Improving an antibody Fv against a Paenibacillus ubiquitin-like protein

The target is a ubiquitin-like domain-containing protein from an unclassified Paenibacillus, possibly a single domain of it.

Target sequence: MQSAIITFIINSGQTETVQDLEISLGITLKQLLVLLQTAYLLPEQHQFKCEFSATGEEWNSLEDGEMLSNVIFGDGSLIRIILI

Starting Fv, numbered sequentially along each chain: VH: DVQLQESGPSLVKPSQTLSLTCSVTGDVSENLIISWIRKFPGNRLEYMGYVQLNLLIFYNPSLKSRISITRDTSKNQYYLDLNSVTTEDTATYYCANLPLDYWGQGTLVTVSA VL: DIVLTQSPATLSVTPGNSVSLSCRASQSVDNYLHWYQQKSHESPRLLIKYATELVSGIPSRFSGSGSGTDFTLSINSVETEDFGMYFCQQDKEVLKTFGGGTKLEIK

Modelled complex:
Amino acid sequence: MQSAIITFIINSGQTETVQDLEISLGITLKQLLVLLQTAYLLPEQHQFKCEFSATGEEWNSLEDGEMLSNVIFGDGSLIRIILI
Amino acid sequence: DVQLQESGPSLVKPSQTLSLTCSVTGDVSENLIISWIRKFPGNRLEYMGYVQLNLLIFYNPSLKSRISITRDTSKNQYYLDLNSVTTEDTATYYCANLPLDYWGQGTLVTVSA
Amino acid sequence: DIVLTQSPATLSVTPGNSVSLSCRASQSVDNYLHWYQQKSHESPRLLIKYATELVSGIPSRFSGSGSGTDFTLSINSVETEDFGMYFCQQDKEVLKTFGGGTKLEIK
Repeated sequence: MQSAIITFIINSGQTETVQDLEISLGITLKQLLVLLQTAYLLPEQHQFKCEFSATGEEWNSLEDGEMLSNVIFGDGSLIRIILI
Repeated sequence: DVQLQESGPSLVKPSQTLSLTCSVTGDVSENLIISWIRKFPGNRLEYMGYVQLNLLIFYNPSLKSRISITRDTSKNQYYLDLNSVTTEDTATYYCANLPLDYWGQGTLVTVSA
Repeated sequence: DIVLTQSPATLSVTPGNSVSLSCRASQSVDNYLHWYQQKSHESPRLLIKYATELVSGIPSRFSGSGSGTDFTLSINSVETEDFGMYFCQQDKEVLKTFGGGTKLEIK
């Protein structure tokens, strides 16, 4: 039910893509990563470093078990995913 | 090995909501992602968006605020709603999977007074 | 938006001859470029994925080449069933876009 438009910054070291998606906040980061992989927005069989920011100024770590609704409260938040 | 079929009205009046259903049969994966695409007169194709489990959604920015794509979680049916249509929304509408290798037959929707 | 420009708009050919269709992207799409055929009153059929990979069941007279911004679909020895529309499509970004198409018709 709770959803938000989130800016995803996906950095593979050589390329960076920036995409806006509407996501349910009632999922964990781990579930979100699987959804992105299934939608061909992230590669399979990769490790990821994930961070979130409400404004793009201050970034905080985001762990696999974190429910997105705990850290994201509305549209315009950013999630940065770095392939490692 | 999935089959897709669009259904809905073939004629819609301006300012109304265009509503279409995509019915999915065959080897249906729980990870199936359904897109909507339309083809205008003159053969221009436009990607409209997709829904993944009603959890992750993309809408073409050109259709922002007018479009809704949803899934019936109890059925293998996917819905497209396009609000406030004009004659410029006249097109053949397709549903397709992601990555766009299985397409429905397409349904022509005419928007006319 | 990534704009795909196809040329020529119409290509007239005698069966048995070979043709090449061009697709140019407004910015690099790497190899995330796909080719479709659409005959009258049919849905699009995927021919080539990732610029060069022939889809299973598609005749080997079809081939694709290119990367980045310039892509080519080649049909060696065109057959009568090949006439119709051909579209390129990119999915480098979540917003997928299509070229305007090339109509392949009998000369």

Plausible as they may look, all structures and binding effects here are computed, not measured.

1. The first mutant combines heavy-chain L53F and L55H in CDR-H2. L53 only grazes target L35, while L55 lies against target S24, I27 and L35 and shares a backbone hydrogen bond with S24. The pair is predicted to be strongly deleterious, with no reliable bound pose. Histidine may suit that greasy patch poorly, but the phenylalanine could also be responsible.

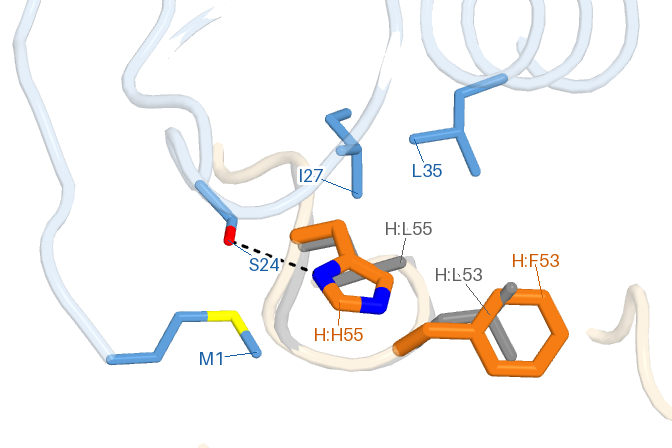
Heavy-chain L53F and L55H near target S24, I27 and L35, with old side chains gray, new ones orange and target residues blue. Dashes in these pictures mark polar contacts in a single prediction; the text follows the consensus of the predictions, so the two can differ.

2. Heavy-chain L55Q comes with light-chain V94Q. Besides the leucine's contacts, this involves a CDR-L3 valine that touches target Q19 and L41 and hydrogen-bonds to Q19 through its backbone. The mutant ranks far worse than the starting design, and its placement is uncertain. Both changes make a hydrophobic contact residue polar, so either could be costly.

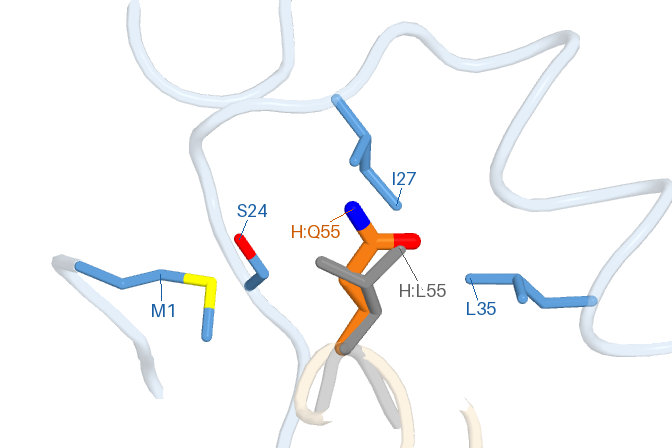
Heavy-chain L55Q beside target S24, I27 and L35.

3. Heavy-chain L55E changes only the leucine that covers target S24, I27 and L35. The modelled interaction gets weaker. Glutamate keeps the backbone bond and adds another hydrogen bond to S24, but no longer packs against I27 or L35. The extra bond apparently cannot pay for the lost hydrophobic contact.

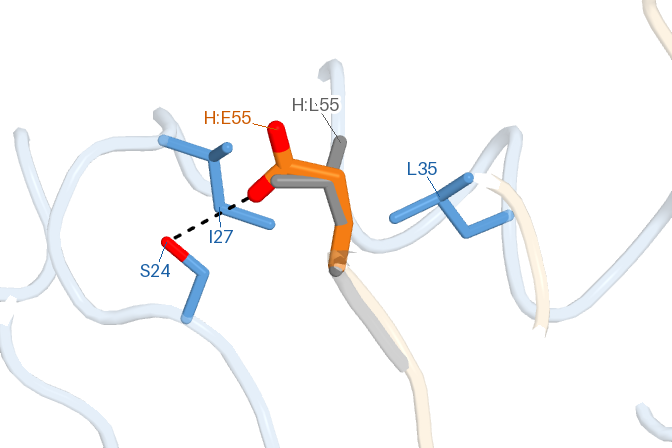
Heavy-chain L55E with target S24, I27 and L35.

4. Heavy-chain L55R and L56K replace the same leucine and its neighbour, which nestles among target L21, I23, L35 and L36. This mutant is predicted to bind much more weakly, and no dependable complex emerges. Burying positive charges against aliphatic side chains is probably expensive, though the two effects cannot be separated.

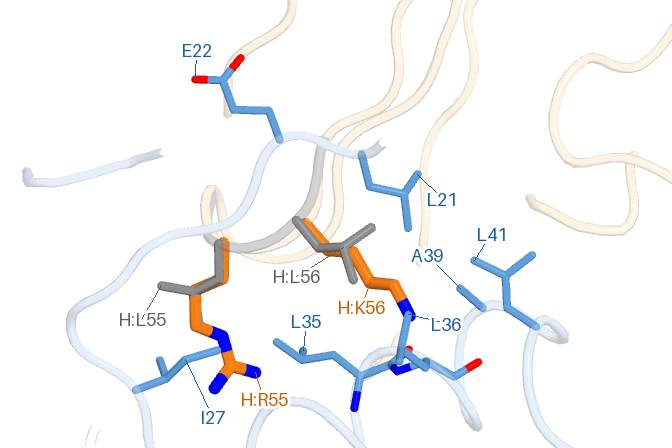
Heavy-chain L55R and L56K, overlaid on the earlier pose, near target L21, I27, L35 and L36.

5. Heavy-chain L98Y alters a CDR-H3 residue resting on target A39 and Y40. It ranks worse, so the starting design remains the incumbent. Tyrosine still meets Y40 but loses A39, suggesting that leucine fits this end of the target helix better than a flat ring does.

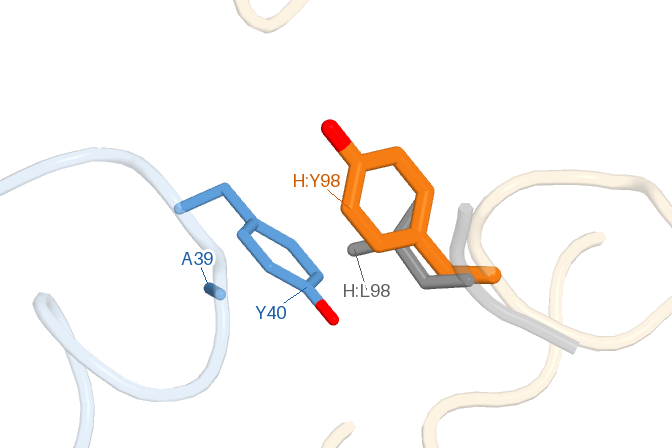
Heavy-chain L98Y next to target A39 and Y40.

6. Heavy-chain Y59R replaces a CDR-H2 tyrosine that just brushes target E22. The change is predicted to be beneficial, and the mutant becomes the incumbent. Arginine forms a salt bridge with E22. Its long, positively charged side chain likely turns a marginal contact into a useful one.

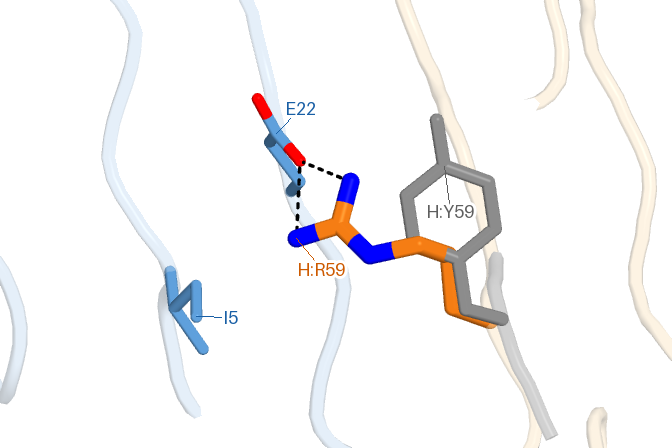
Heavy-chain Y59R with target I5 and E22.

7. Heavy-chain L56S and R59G act on the leucine now touching target L21, L35 and L36 and on the arginine paired with E22. The modelled interaction gets much weaker, without a trustworthy pose. Serine is small and polar for a hydrophobic site, and glycine cannot make the salt bridge, so both losses may contribute.

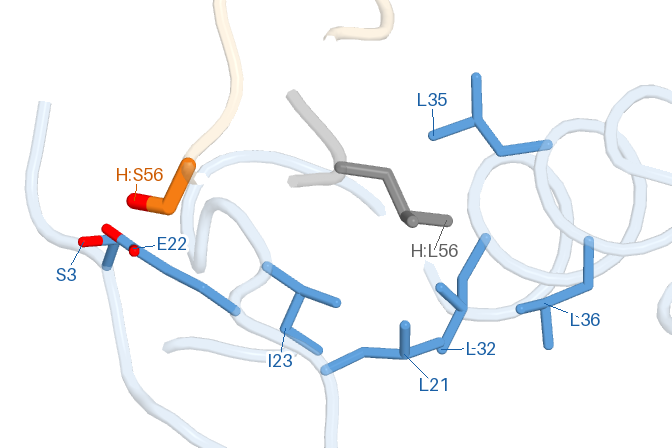
Heavy-chain L56S, overlaid on the earlier pose, among target L21, I23, L35 and L36.

8. Heavy-chain L56Y is paired with light-chain V94P. The leucine sits against target L21, L35 and L36, and the valine against Q19 and L41, with a backbone bond to Q19. The mutant ranks far below the incumbent and cannot be placed with confidence. Tyrosine may bring too much bulk or an unwelcome hydroxyl, while proline is rigid and has no backbone NH to donate. Neither explanation is tested alone.

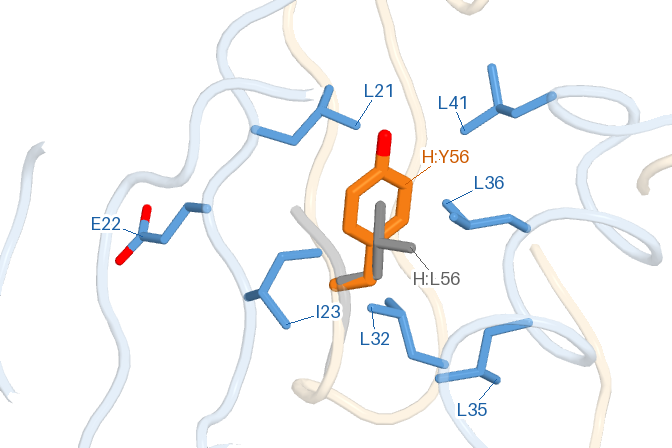
Heavy-chain L56Y near target L21, I23, L35 and L36.

9. Heavy-chain P99K changes a CDR-H3 proline that leans on target Y40. This mutant is predicted to bind more tightly and takes over as the incumbent, with R59 retained. Lysine also leans on Y40, so the contacts do not explain the gain. A more flexible loop or a favorable approach of the charge to the aromatic ring is possible.

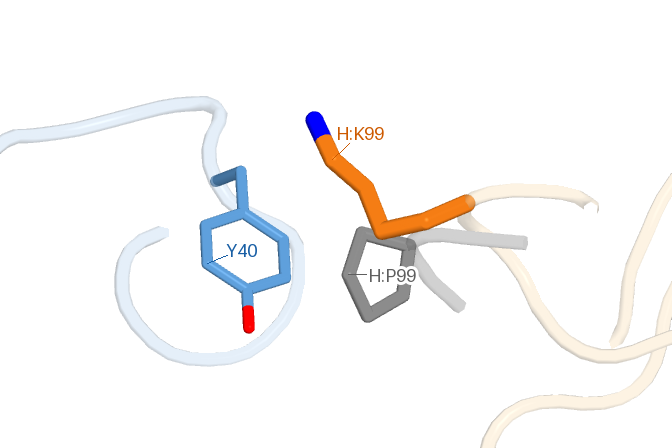
Heavy-chain P99K beside target Y40.

10. Heavy-chain L55E is now made alongside R59 and K99, where the leucine still touches target S24, I27 and L35. The change is predicted to be deleterious here too. Glutamate again gains a hydrogen bond to S24 and gives up I27 and L35, which points to the same unfavorable trade.

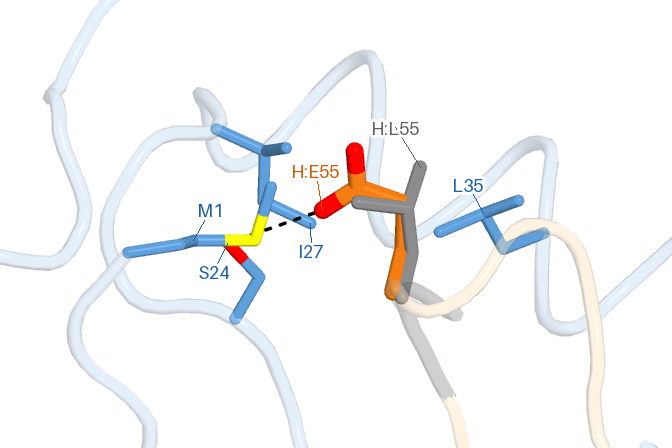
Heavy-chain L55E near target S24, I27 and L35.

11. Heavy-chain S29D and Q52L come together. S29, in CDR-H1, has no consistent target contact, whereas Q52, in CDR-H2, touches target L35 and hydrogen-bonds to its backbone. The modelled interaction gets much stronger, and both changes enter the incumbent. L52 gives up the hydrogen bond but packs against target L35 and T38, while heavy-chain N31 loses its contact with T38. D29 makes no steady contact. Better nonpolar packing on the helix is a reasonable explanation, but an indirect contribution from the aspartate cannot be excluded.

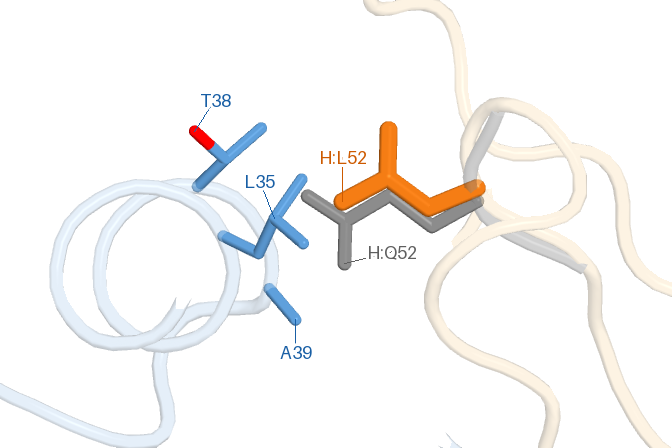
Heavy-chain Q52L against target L35, T38 and A39.

12. Light-chain L95N changes a CDR-L3 residue with no lasting target contact. It is predicted to be roughly neutral and is not carried forward. Asparagine also makes no steady contact, which probably explains why the added polarity matters so little.

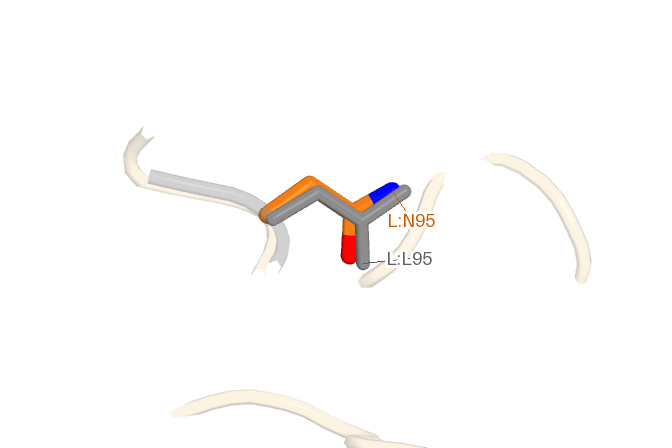
Light-chain L95N, with no target residue close enough to be drawn.

13. Heavy-chain L55E goes into the incumbent that carries D29 and L52, again replacing the leucine on target S24, I27 and L35. It ranks worse. Glutamate keeps its backbone bond and contact with S24, this time without the extra hydrogen bond. Losing I27 and L35 is common to every L55E mutant and is the likeliest cause.

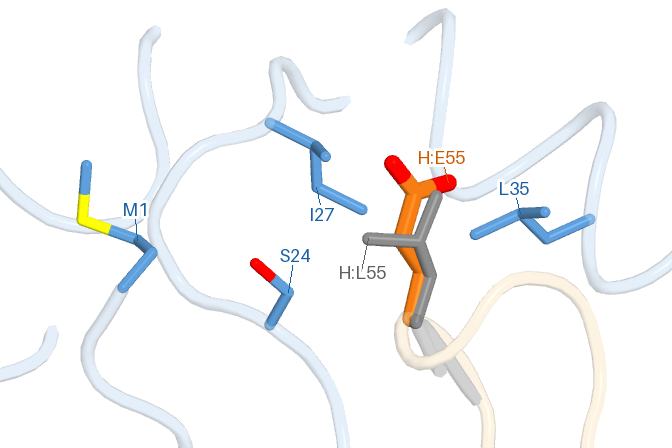
Heavy-chain L55E alongside target S24, I27 and L35.

14. Heavy-chain F58I replaces the CDR-H2 ring that rests on target L21. Predicted binding is much weaker. Isoleucine hardly reaches L21, and heavy-chain L56 loses target L35 and L36 while picking up I23. Heavy-chain N31 regains target T38. The phenylalanine seems to provide its own contact and also help seat L56, a job that hydrophobicity alone does not cover.

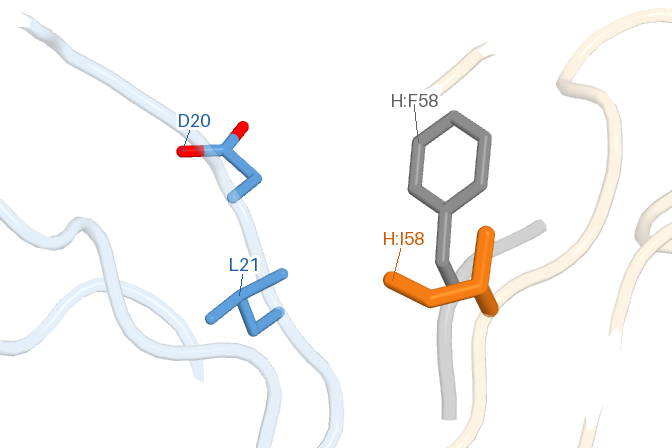
Heavy-chain F58I near target D20 and L21.

15. Heavy-chain L56F and I57W change the leucine on target L21, L35 and L36 and the isoleucine that touches E22 and shares a backbone hydrogen bond with it. The pair is predicted to be deleterious. F56 keeps the leucine's partners and adds target I23, L32, A39 and L41. W57 keeps the E22 interactions and adds I23, and heavy-chain N31 touches target T38 again. The broader contact does not explain the drop, though either ring might crowd the interface or strain the loop.

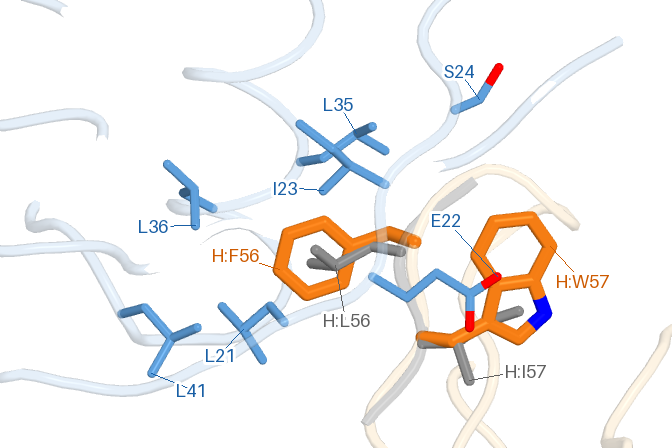
Heavy-chain L56F and I57W among target L21, E22, I23, L35 and L36.

The best design overall is mutant 11, carrying heavy-chain S29D, Q52L, Y59R and P99K with the light chain unchanged. It ranks far better than the start, and its interface is modelled with confidence.

Final sequence: VH: DVQLQESGPSLVKPSQTLSLTCSVTGDVDENLIISWIRKFPGNRLEYMGYVLLNLLIFRNPSLKSRISITRDTSKNQYYLDLNSVTTEDTATYYCANLKLDYWGQGTLVTVSA VL: DIVLTQSPATLSVTPGNSVSLSCRASQSVDNYLHWYQQKSHESPRLLIKYATELVSGIPSRFSGSGSGTDFTLSINSVETEDFGMYFCQQDKEVLKTFGGGTKLEIK

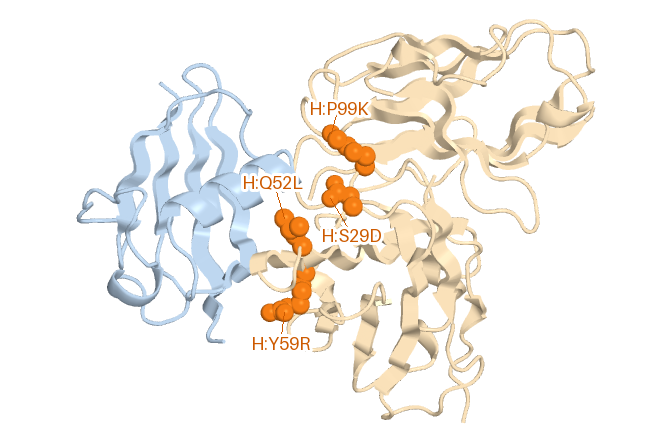
The whole final complex, with the target pale blue, the binder pale orange and side chains that differ from the start shown as orange spheres.

For this target, the predictions favor a CDR-H2 that runs along the strand at target E22 and S24, held by backbone hydrogen bonds from heavy-chain I57 and L55, and fills the hydrophobic surface between that strand and the helix. The clearest preferences are heavy-chain L55 for target I27 and L35, F58 for target L21, and R59 for the charge on target E22. Leucine also looks suitable at heavy-chain 52 and 56, against the helix, though both were changed only in pairs.

Further along the helix, heavy-chain I33 covers target T38 and A39, and leucine is preferred to tyrosine at heavy-chain 98, against target A39 and Y40. Lysine is favored over proline at heavy-chain 99, beside target Y40. The light chain contributes V94 against target Q19.

The predictions argue against putting polar or charged side chains into the hydrophobic center, trading the ring at heavy-chain 58 for isoleucine, or adding bulk simply to touch more of the target.